# Reshaping a minibinder against an ArnR1-like winged helix protein

Let us begin with an arginine. It sat on a helix of the target, offering a positive charge and a long, partly greasy stem, in a site otherwise rich in leucines, aromatic rings and small polar residues. The target was an ArnR1-like winged helix-turn-helix domain-containing protein from a Candidatus Lokiarchaeota archaeon, and the binder was a three-helix design of 66 residues.

The target sequence: MEKTAHDPSEKDKETLLSFRYLLGEMGIQMLVAIYRGANTKTAIQLLSGVPMSCVIGRLPVLLNLNLVYQTQEEYHVTEKGIQFLKVTDQD

The starting binder: NPLARIAAALAEGLSIVEIFRLVLEMLEEQMREFLRQTSDPRMRREYRADRRQLRRDVLAGIRANQ

Backbone model:
Amino acid sequence: MEKTAHDPSEKDKETLLSFRYLLGEMGIQMLVAIYRGANTKTAIQLLSGVPMSCVIGRLPVLLNLNLVYQTQEEYHVTEKGIQFLKVTDQD
Amino acid sequence: NPLARIAAALAEGLSIVEIFRLVLEMLEEQMREFLRQTSDPRMRREYRADRRQLRRDVLAGIRANQ
């Protein structure tokens, strides 16, 4: 498969795949948990199995990459977060 | 607002390496904030260990994309 700098769909996919380095297995499991309906830190911990200290530390990464958003103190997956899960076969 | 910095960089189409460098800056800011707010020695120790691993992973991602 050939990619170029002039194909924004291919560039977007490469960017999303590179986010695996930023999330790690823990970040991915947290994102999966949020996608499945965990919307608080405690629910994320319980559904993902990630320790609370790591949940606290990795949630800001998910937020800053625009894979998750927070409204009214609840966490939700963004459209980009859903695309990441699809590209990485985690949905 | 730290949340806006990386989102803006993504919208502007900055390179993957530039995004990863912004993440490194964010991790340092977040570590200072967490440690200021958290006195539990176990939580602080676990957080620092996770941050070291995450920093190593981000640096590996930079090398892979250069």

That arginine, the target's Arg58, formed a salt bridge with binder Asp50. Elsewhere, the binder's first helix lay by the target's Asn64, its second ran from target Thr15 past Leu22 to Ile56, and its third reached from target Ser53 to Tyr21.

Every structure and every effect on binding here came from a prediction model, so take them as presumably sensible estimates, with nothing measured. Each candidate carried substitutions in the binder and was compared with the template, meaning the best design up to that point.

## Alanine in place of Ile6

We start on the first helix, where alanine in place of Ile6 was predicted to destabilize the complex. The isoleucine had rested against the target's Asn64, whereas alanine made no consistent contact. A lone methyl group was probably too short to span the gap. The starting design remained the template.

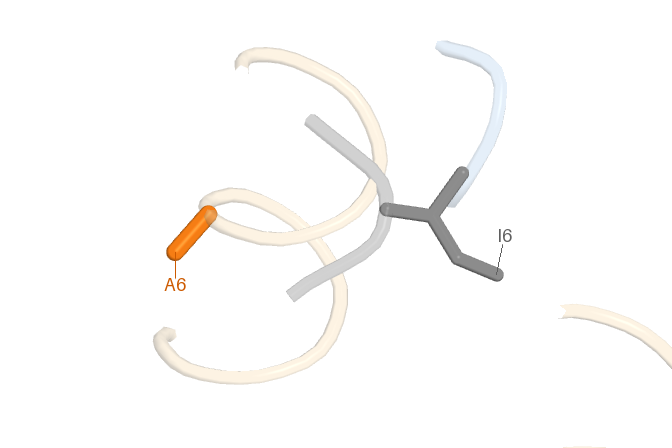
Alanine in place of Ile6, with the old binder laid onto the new pose, the old side chain gray and the new one orange; target residues, blue in the close-ups, are too distant to appear here. Here and below, any dashes link polar atoms that lie close in one sampled model; a bond that most other predictions lack is treated as absent in the text.

## Leucines in place of Ile6 and Gln30

This candidate had leucine in place of Ile6 and leucine in place of Gln30. Together they were predicted to stabilize the complex greatly, and both entered the template.

Each kept its partner on the target, Asn64 for position 6 and Pro60 for position 30. Meanwhile binder Ile16 picked up the target's Glu14, and binder Leu10 let go of its Phe19. A proline ring offers a nonpolar surface, so leucine plausibly suited it better than glutamine's amide did. But the substitutions arrived together, and we cannot credit either alone.

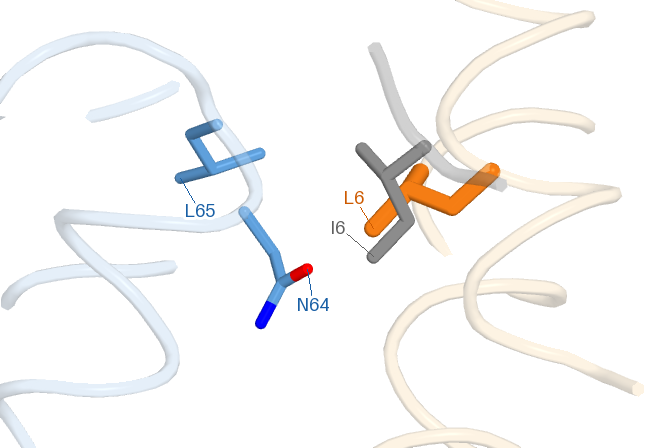
Leucine in place of Ile6, shown with the target's Asn64 and Leu65.

## Valine in place of Phe20

With valine in place of Phe20, on the second helix, the prediction was a severely destabilized complex. The phenyl ring had nestled among the target's Ser18, Tyr21 and Leu22, and without it the model could not place the binder reliably. Valine is hydrophobic too, so the likely lesson was about size and shape: this spot seemed to need a broad side chain. The template kept Phe20.

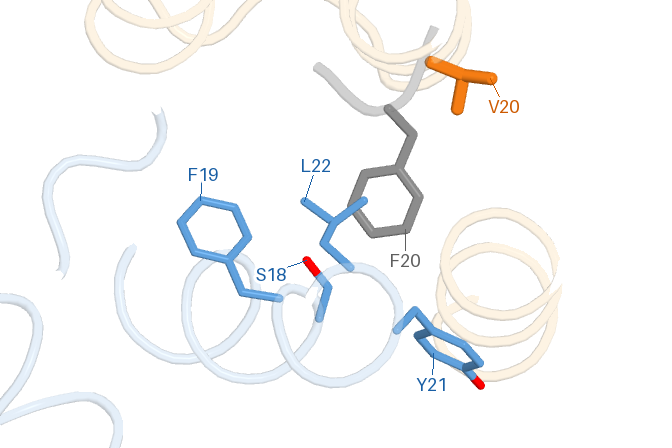
Valine in place of Phe20, laid onto the earlier design's pose beside target Ser18, Phe19, Tyr21 and Leu22.

## Methionine in place of Leu54

On the third helix, methionine in place of Leu54 was predicted to stabilize the complex, and it was carried forward. Leucine had touched the target's Leu22 and Arg58, while methionine retained only the arginine, so the contacts alone did not explain the gain. Perhaps the flexible, unbranched chain lay more comfortably along the arginine's stem.

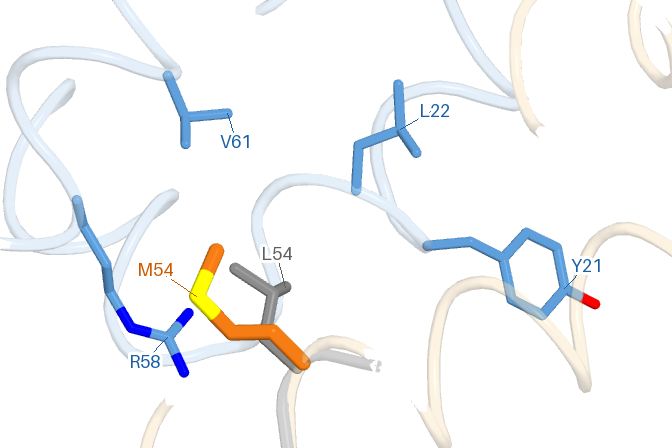
Methionine in place of Leu54, among the target's Tyr21, Leu22, Arg58 and Val61.

## Valine in place of Asp50, alanine in place of Gly61

Next came valine in place of Asp50 with alanine in place of Gly61, a pair predicted to destabilize the complex sharply. Asp50 had leaned on the target's Cys54 and paired with its Arg58, and binder Gly61 had just grazed target Tyr21.

No trustworthy arrangement emerged for this candidate. Valine cannot form a salt bridge, which was one possible cause, but the added methyl at position 61 might also have crowded the tyrosine. Neither substitution was kept.

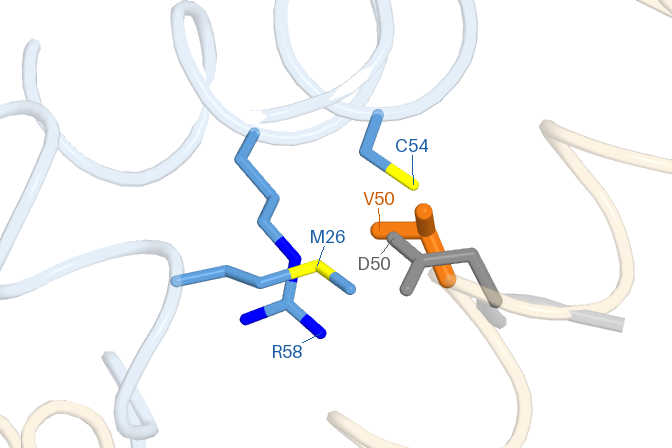
Valine in place of Asp50, laid onto the earlier design's pose near target Met26, Cys54 and Arg58.

## Leucine in place of Met26

Leucine in place of Met26 left the predicted stability essentially unchanged. Methionine had met the target's Val61 and Asn64, and leucine reached only Asn64. Apparently the contact with the valine was dispensable. With nothing gained, the template stayed as it was.

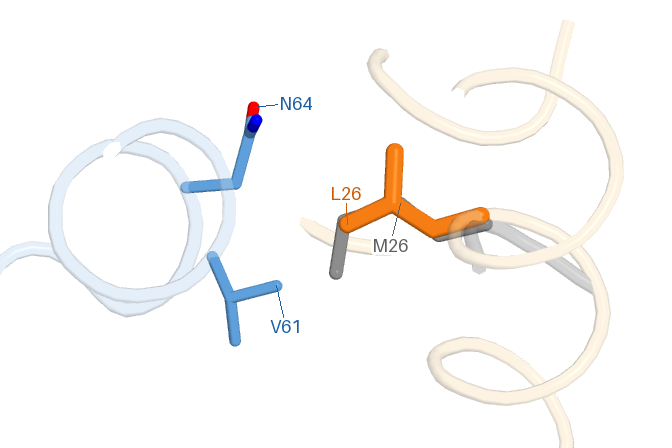
Leucine in place of Met26, facing the target's Val61 and Asn64.

## Tyrosine in place of Asn65

Now to the far end of the third helix. Tyrosine in place of Asn65 was predicted to stabilize the complex, and this candidate became the template. Asparagine had only skimmed the target's Tyr21, but the new ring settled against both that residue and target Ser18. It probably covered surface that the small amide had left open, with a hydroxyl suited to the interface's watery edge.

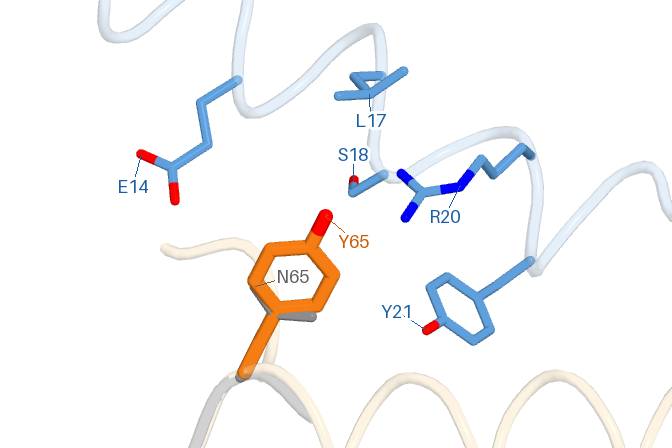
Tyrosine in place of Asn65, with target Glu14, Leu17, Ser18, Arg20 and Tyr21.

## Tryptophan in place of Tyr65

At the same position, tryptophan in place of Tyr65 was predicted to destabilize the complex. Yet it kept the target's Ser18 and Tyr21, and it also reached target Glu14, forming a hydrogen bond there.

Those contacts did not account for the loss. The larger ring may have fitted awkwardly, and an exposed hydrogen bond often earns little because water competes for it. Tyrosine stayed.

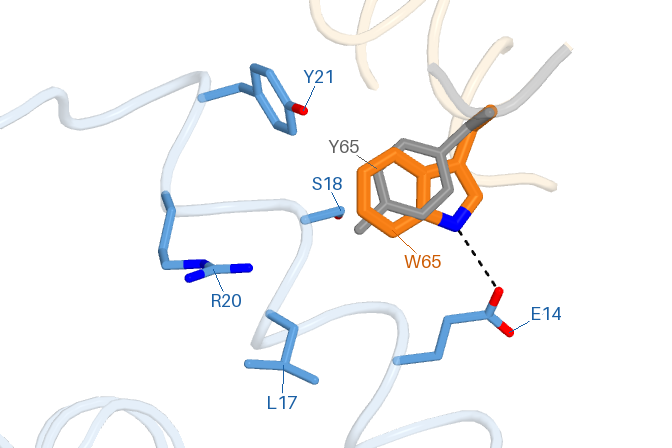
Tryptophan in place of Tyr65, alongside target Glu14, Leu17, Ser18, Arg20 and Tyr21.

## Aspartate in place of Phe34

A less stable complex was predicted for aspartate in place of Phe34. The ring had covered the target's Ile56, while aspartate merely brushed its Gly57. Binder Tyr47 shifted from that glycine to target Ser53 and Ile56, evidently without making up the difference. A short, charged group was presumably a poor partner for isoleucine, and Phe34 remained.

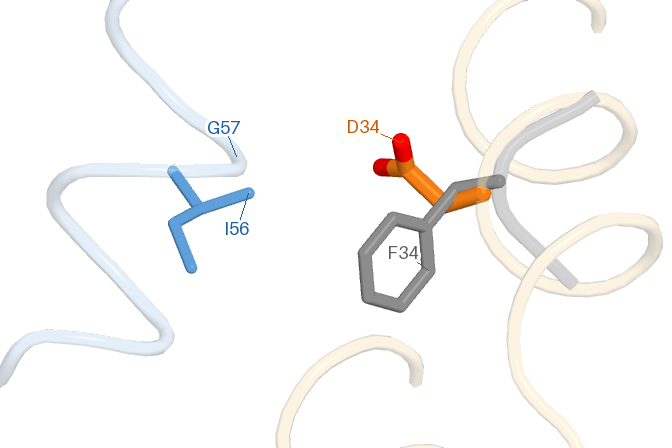
Aspartate in place of Phe34, near the target's Ile56 and Gly57.

## Lysine in place of Leu3

Back near the binder's amino terminus, lysine in place of Leu3 was predicted neither to stabilize nor to destabilize the complex appreciably. Leucine had sat against the target's Asn64, and lysine hardly reached it. This peripheral contact seemed to contribute little. The template was unchanged.

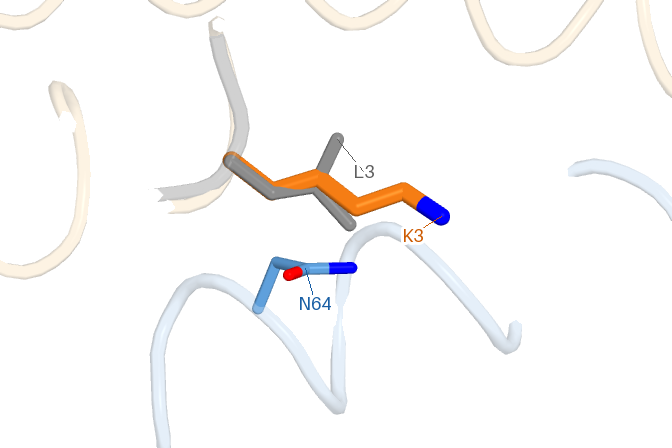
Lysine in place of Leu3, beside the target's Asn64.

## Leucine in place of Asp57

The model predicted a large destabilization for leucine in place of Asp57, so the aspartate was retained. It had made only glancing contact with the target's Tyr21, yet the candidate had no dependable binding geometry.

So light a contact could not explain so large an effect. The aspartate may have supported the binder's own structure or provided useful charge. A residue can matter even when it appears to do little at the interface.

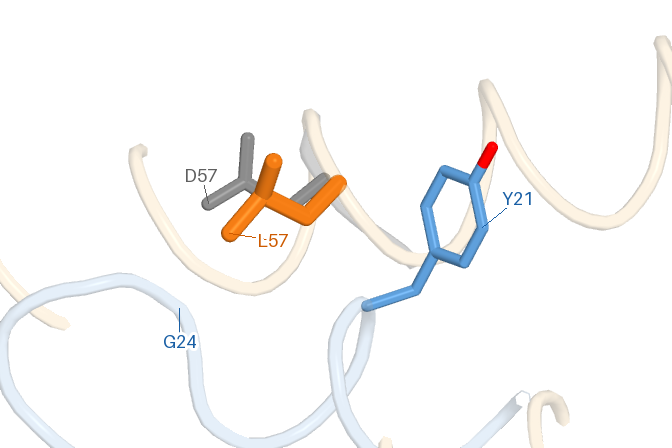
Leucine in place of Asp57, laid onto the earlier design's pose by target Tyr21 and Gly24.

## Leucine in place of Val58

One helical step along, leucine in place of Val58 was predicted to destabilize the complex. Both side chains touched the target's Leu22, and binder Arg51 even gained a contact with target Gly57. No lost partner explained the result, although the extra carbon may have overfilled a snug space. The template held on to valine.

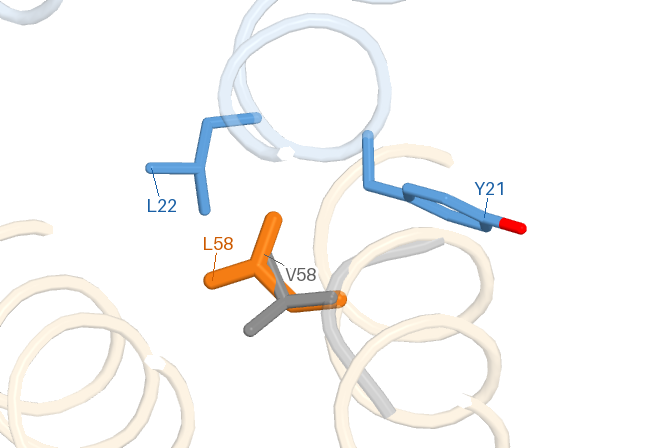
Leucine in place of Val58, against the target's Tyr21 and Leu22.

## Serine in place of Asp50, glycine in place of Tyr65

Combining serine in place of Asp50 with glycine in place of Tyr65 was predicted to destabilize the complex profoundly. The candidate lacked both the charge that had paired with target Arg58 and the ring that had covered target Ser18 and Tyr21, and its placement became uncertain. It was set aside.

Notice that both candidates without Asp50 fared very badly. That suggested the salt bridge mattered, but each carried a second substitution, so the case remained open.

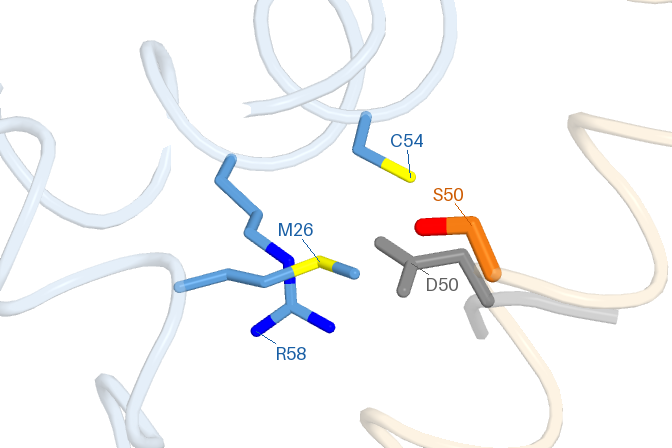
Serine in place of Asp50, with the target's Met26, Cys54 and Arg58.

## Alanine in place of Leu30, glutamate in place of Arg51

Alanine in place of Leu30 and glutamate in place of Arg51 were jointly predicted to destabilize the complex, and neither was adopted. Leu30 had rested on the target's Pro60, and Arg51 had donated a hydrogen bond to the backbone of its Gly57.

Neither replacement held a lasting contact. Alanine has little reach, and a charged glutamate cannot donate to a backbone carbonyl, so either change could have been responsible.

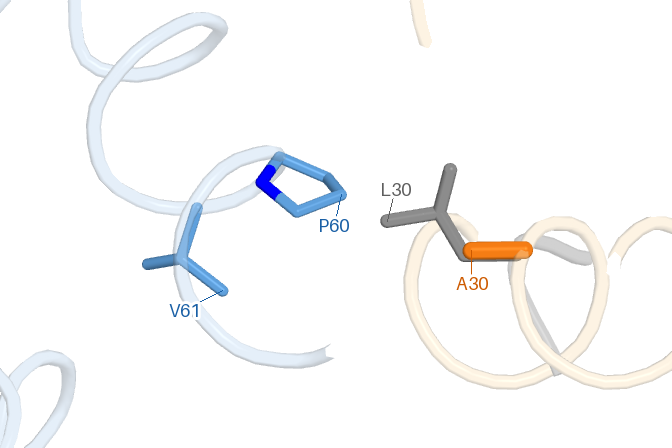
Alanine in place of Leu30, opposite the target's Pro60 and Val61.

## Tryptophan in place of Leu10, glutamine in place of Asp57

For tryptophan in place of Leu10 together with glutamine in place of Asp57, the prediction was a destabilized complex. Leu10 had by now come to lie against the target's Leu65, and tryptophan exchanged that partner for target Thr15, Phe19 and Lys80. Glutamine only hovered by target Arg20, Tyr21 and Gly24.

The broader reach brought no net benefit. Given the earlier result at position 57, losing the aspartate may have been costly, but tryptophan's own effect was unresolved. Both were dropped.

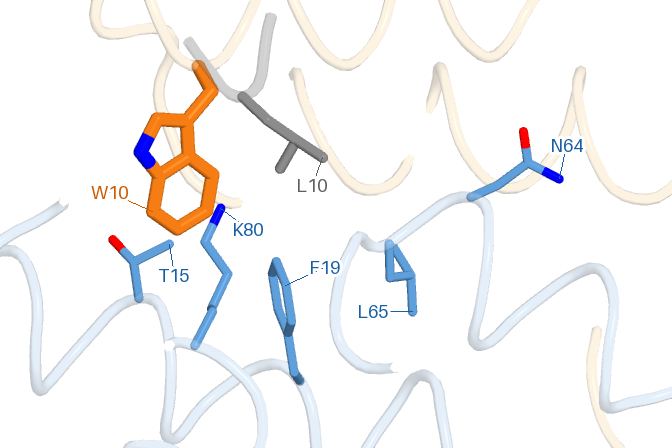
Tryptophan in place of Leu10, among target Thr15, Phe19, Asn64, Leu65 and Lys80.

## Glutamine in place of Leu3, isoleucine in place of Met26

Predicted stability held about level with glutamine in place of Leu3 and isoleucine in place of Met26. Both new residues were left at the fringe of the target's Asn64, and position 26 lost target Val61. This agreed with the earlier single substitutions, which had suggested that both positions were forgiving. The template did not change.

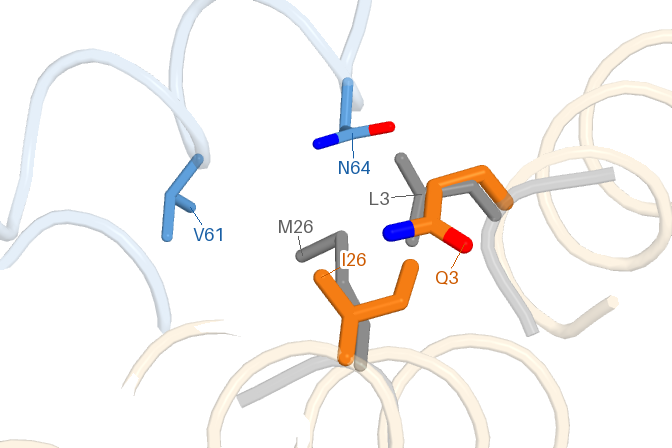
Isoleucine in place of Met26 and glutamine in place of Leu3, near target Val61 and Asn64.

## Asparagine in place of Leu10

Asparagine in place of Leu10 was predicted to destabilize the complex. It gave up leucine's contact with the target's Leu65 for a faint touch on its Lys80, and the backbone hydrogen bond from binder Gly13 to target Lys11 disappeared. The leucine had probably supplied nonpolar contact while helping to position the following loop. It stayed in the template.

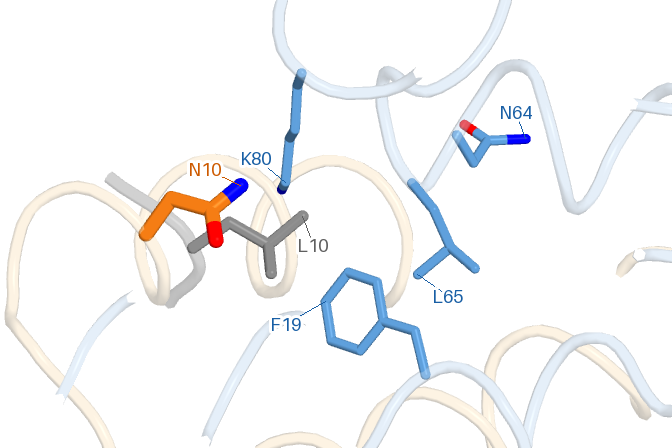
Asparagine in place of Leu10, with target Phe19, Asn64, Leu65 and Lys80.

## The resulting design

The best design was the candidate that introduced Tyr65, which also carried Leu6, Leu30 and Met54. It was predicted to form a far more stable complex than the starting binder, with a confidently modelled interface.

Its sequence: NPLARLAAALAEGLSIVEIFRLVLEMLEELMREFLRQTSDPRMRREYRADRRQMRRDVLAGIRAYQ

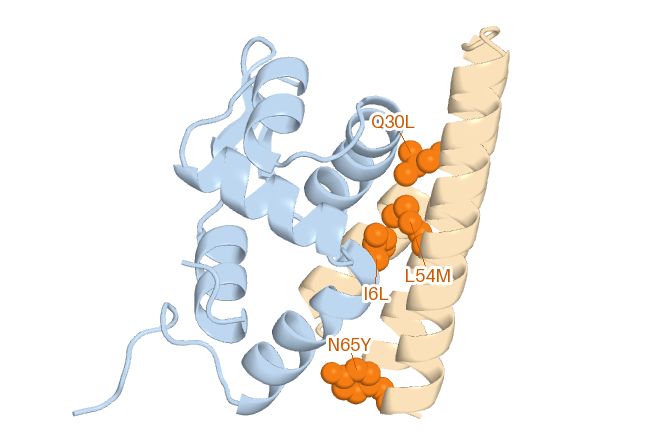
The whole final complex, with the target pale blue, the binder pale orange and the side chains that differ from the start as orange spheres.

## What this target asked of a binder

The predictions favored aromatic cover for the target's Ser18, Tyr21 and Leu22, supplied by binder Phe20 and Tyr65, with a compact Val58 beside them. They also favored nonpolar partners for other nonpolar target residues: Phe34 for Ile56, Leu10 for Leu65 and, on evidence from paired substitutions, Leu30 for Pro60. Position 6 did better with more than a methyl group.

Around the target's Arg58, the preferred arrangement was binder Met54 along the arginine, Asp50 pairing with its charge and Arg51 bonding to the neighboring backbone, though the last two were never changed alone. Binder Asp57 appeared worth keeping despite its slight contact, while positions 3 and 26 offered room for variation.

The predictions argued against shrinking Phe20, putting aspartate at position 34 or asparagine at position 10, and placing leucine at position 57. They also argued against extra bulk beyond valine at 58 or tyrosine at 65, where touching more of the target did not yield a more stable modelled complex.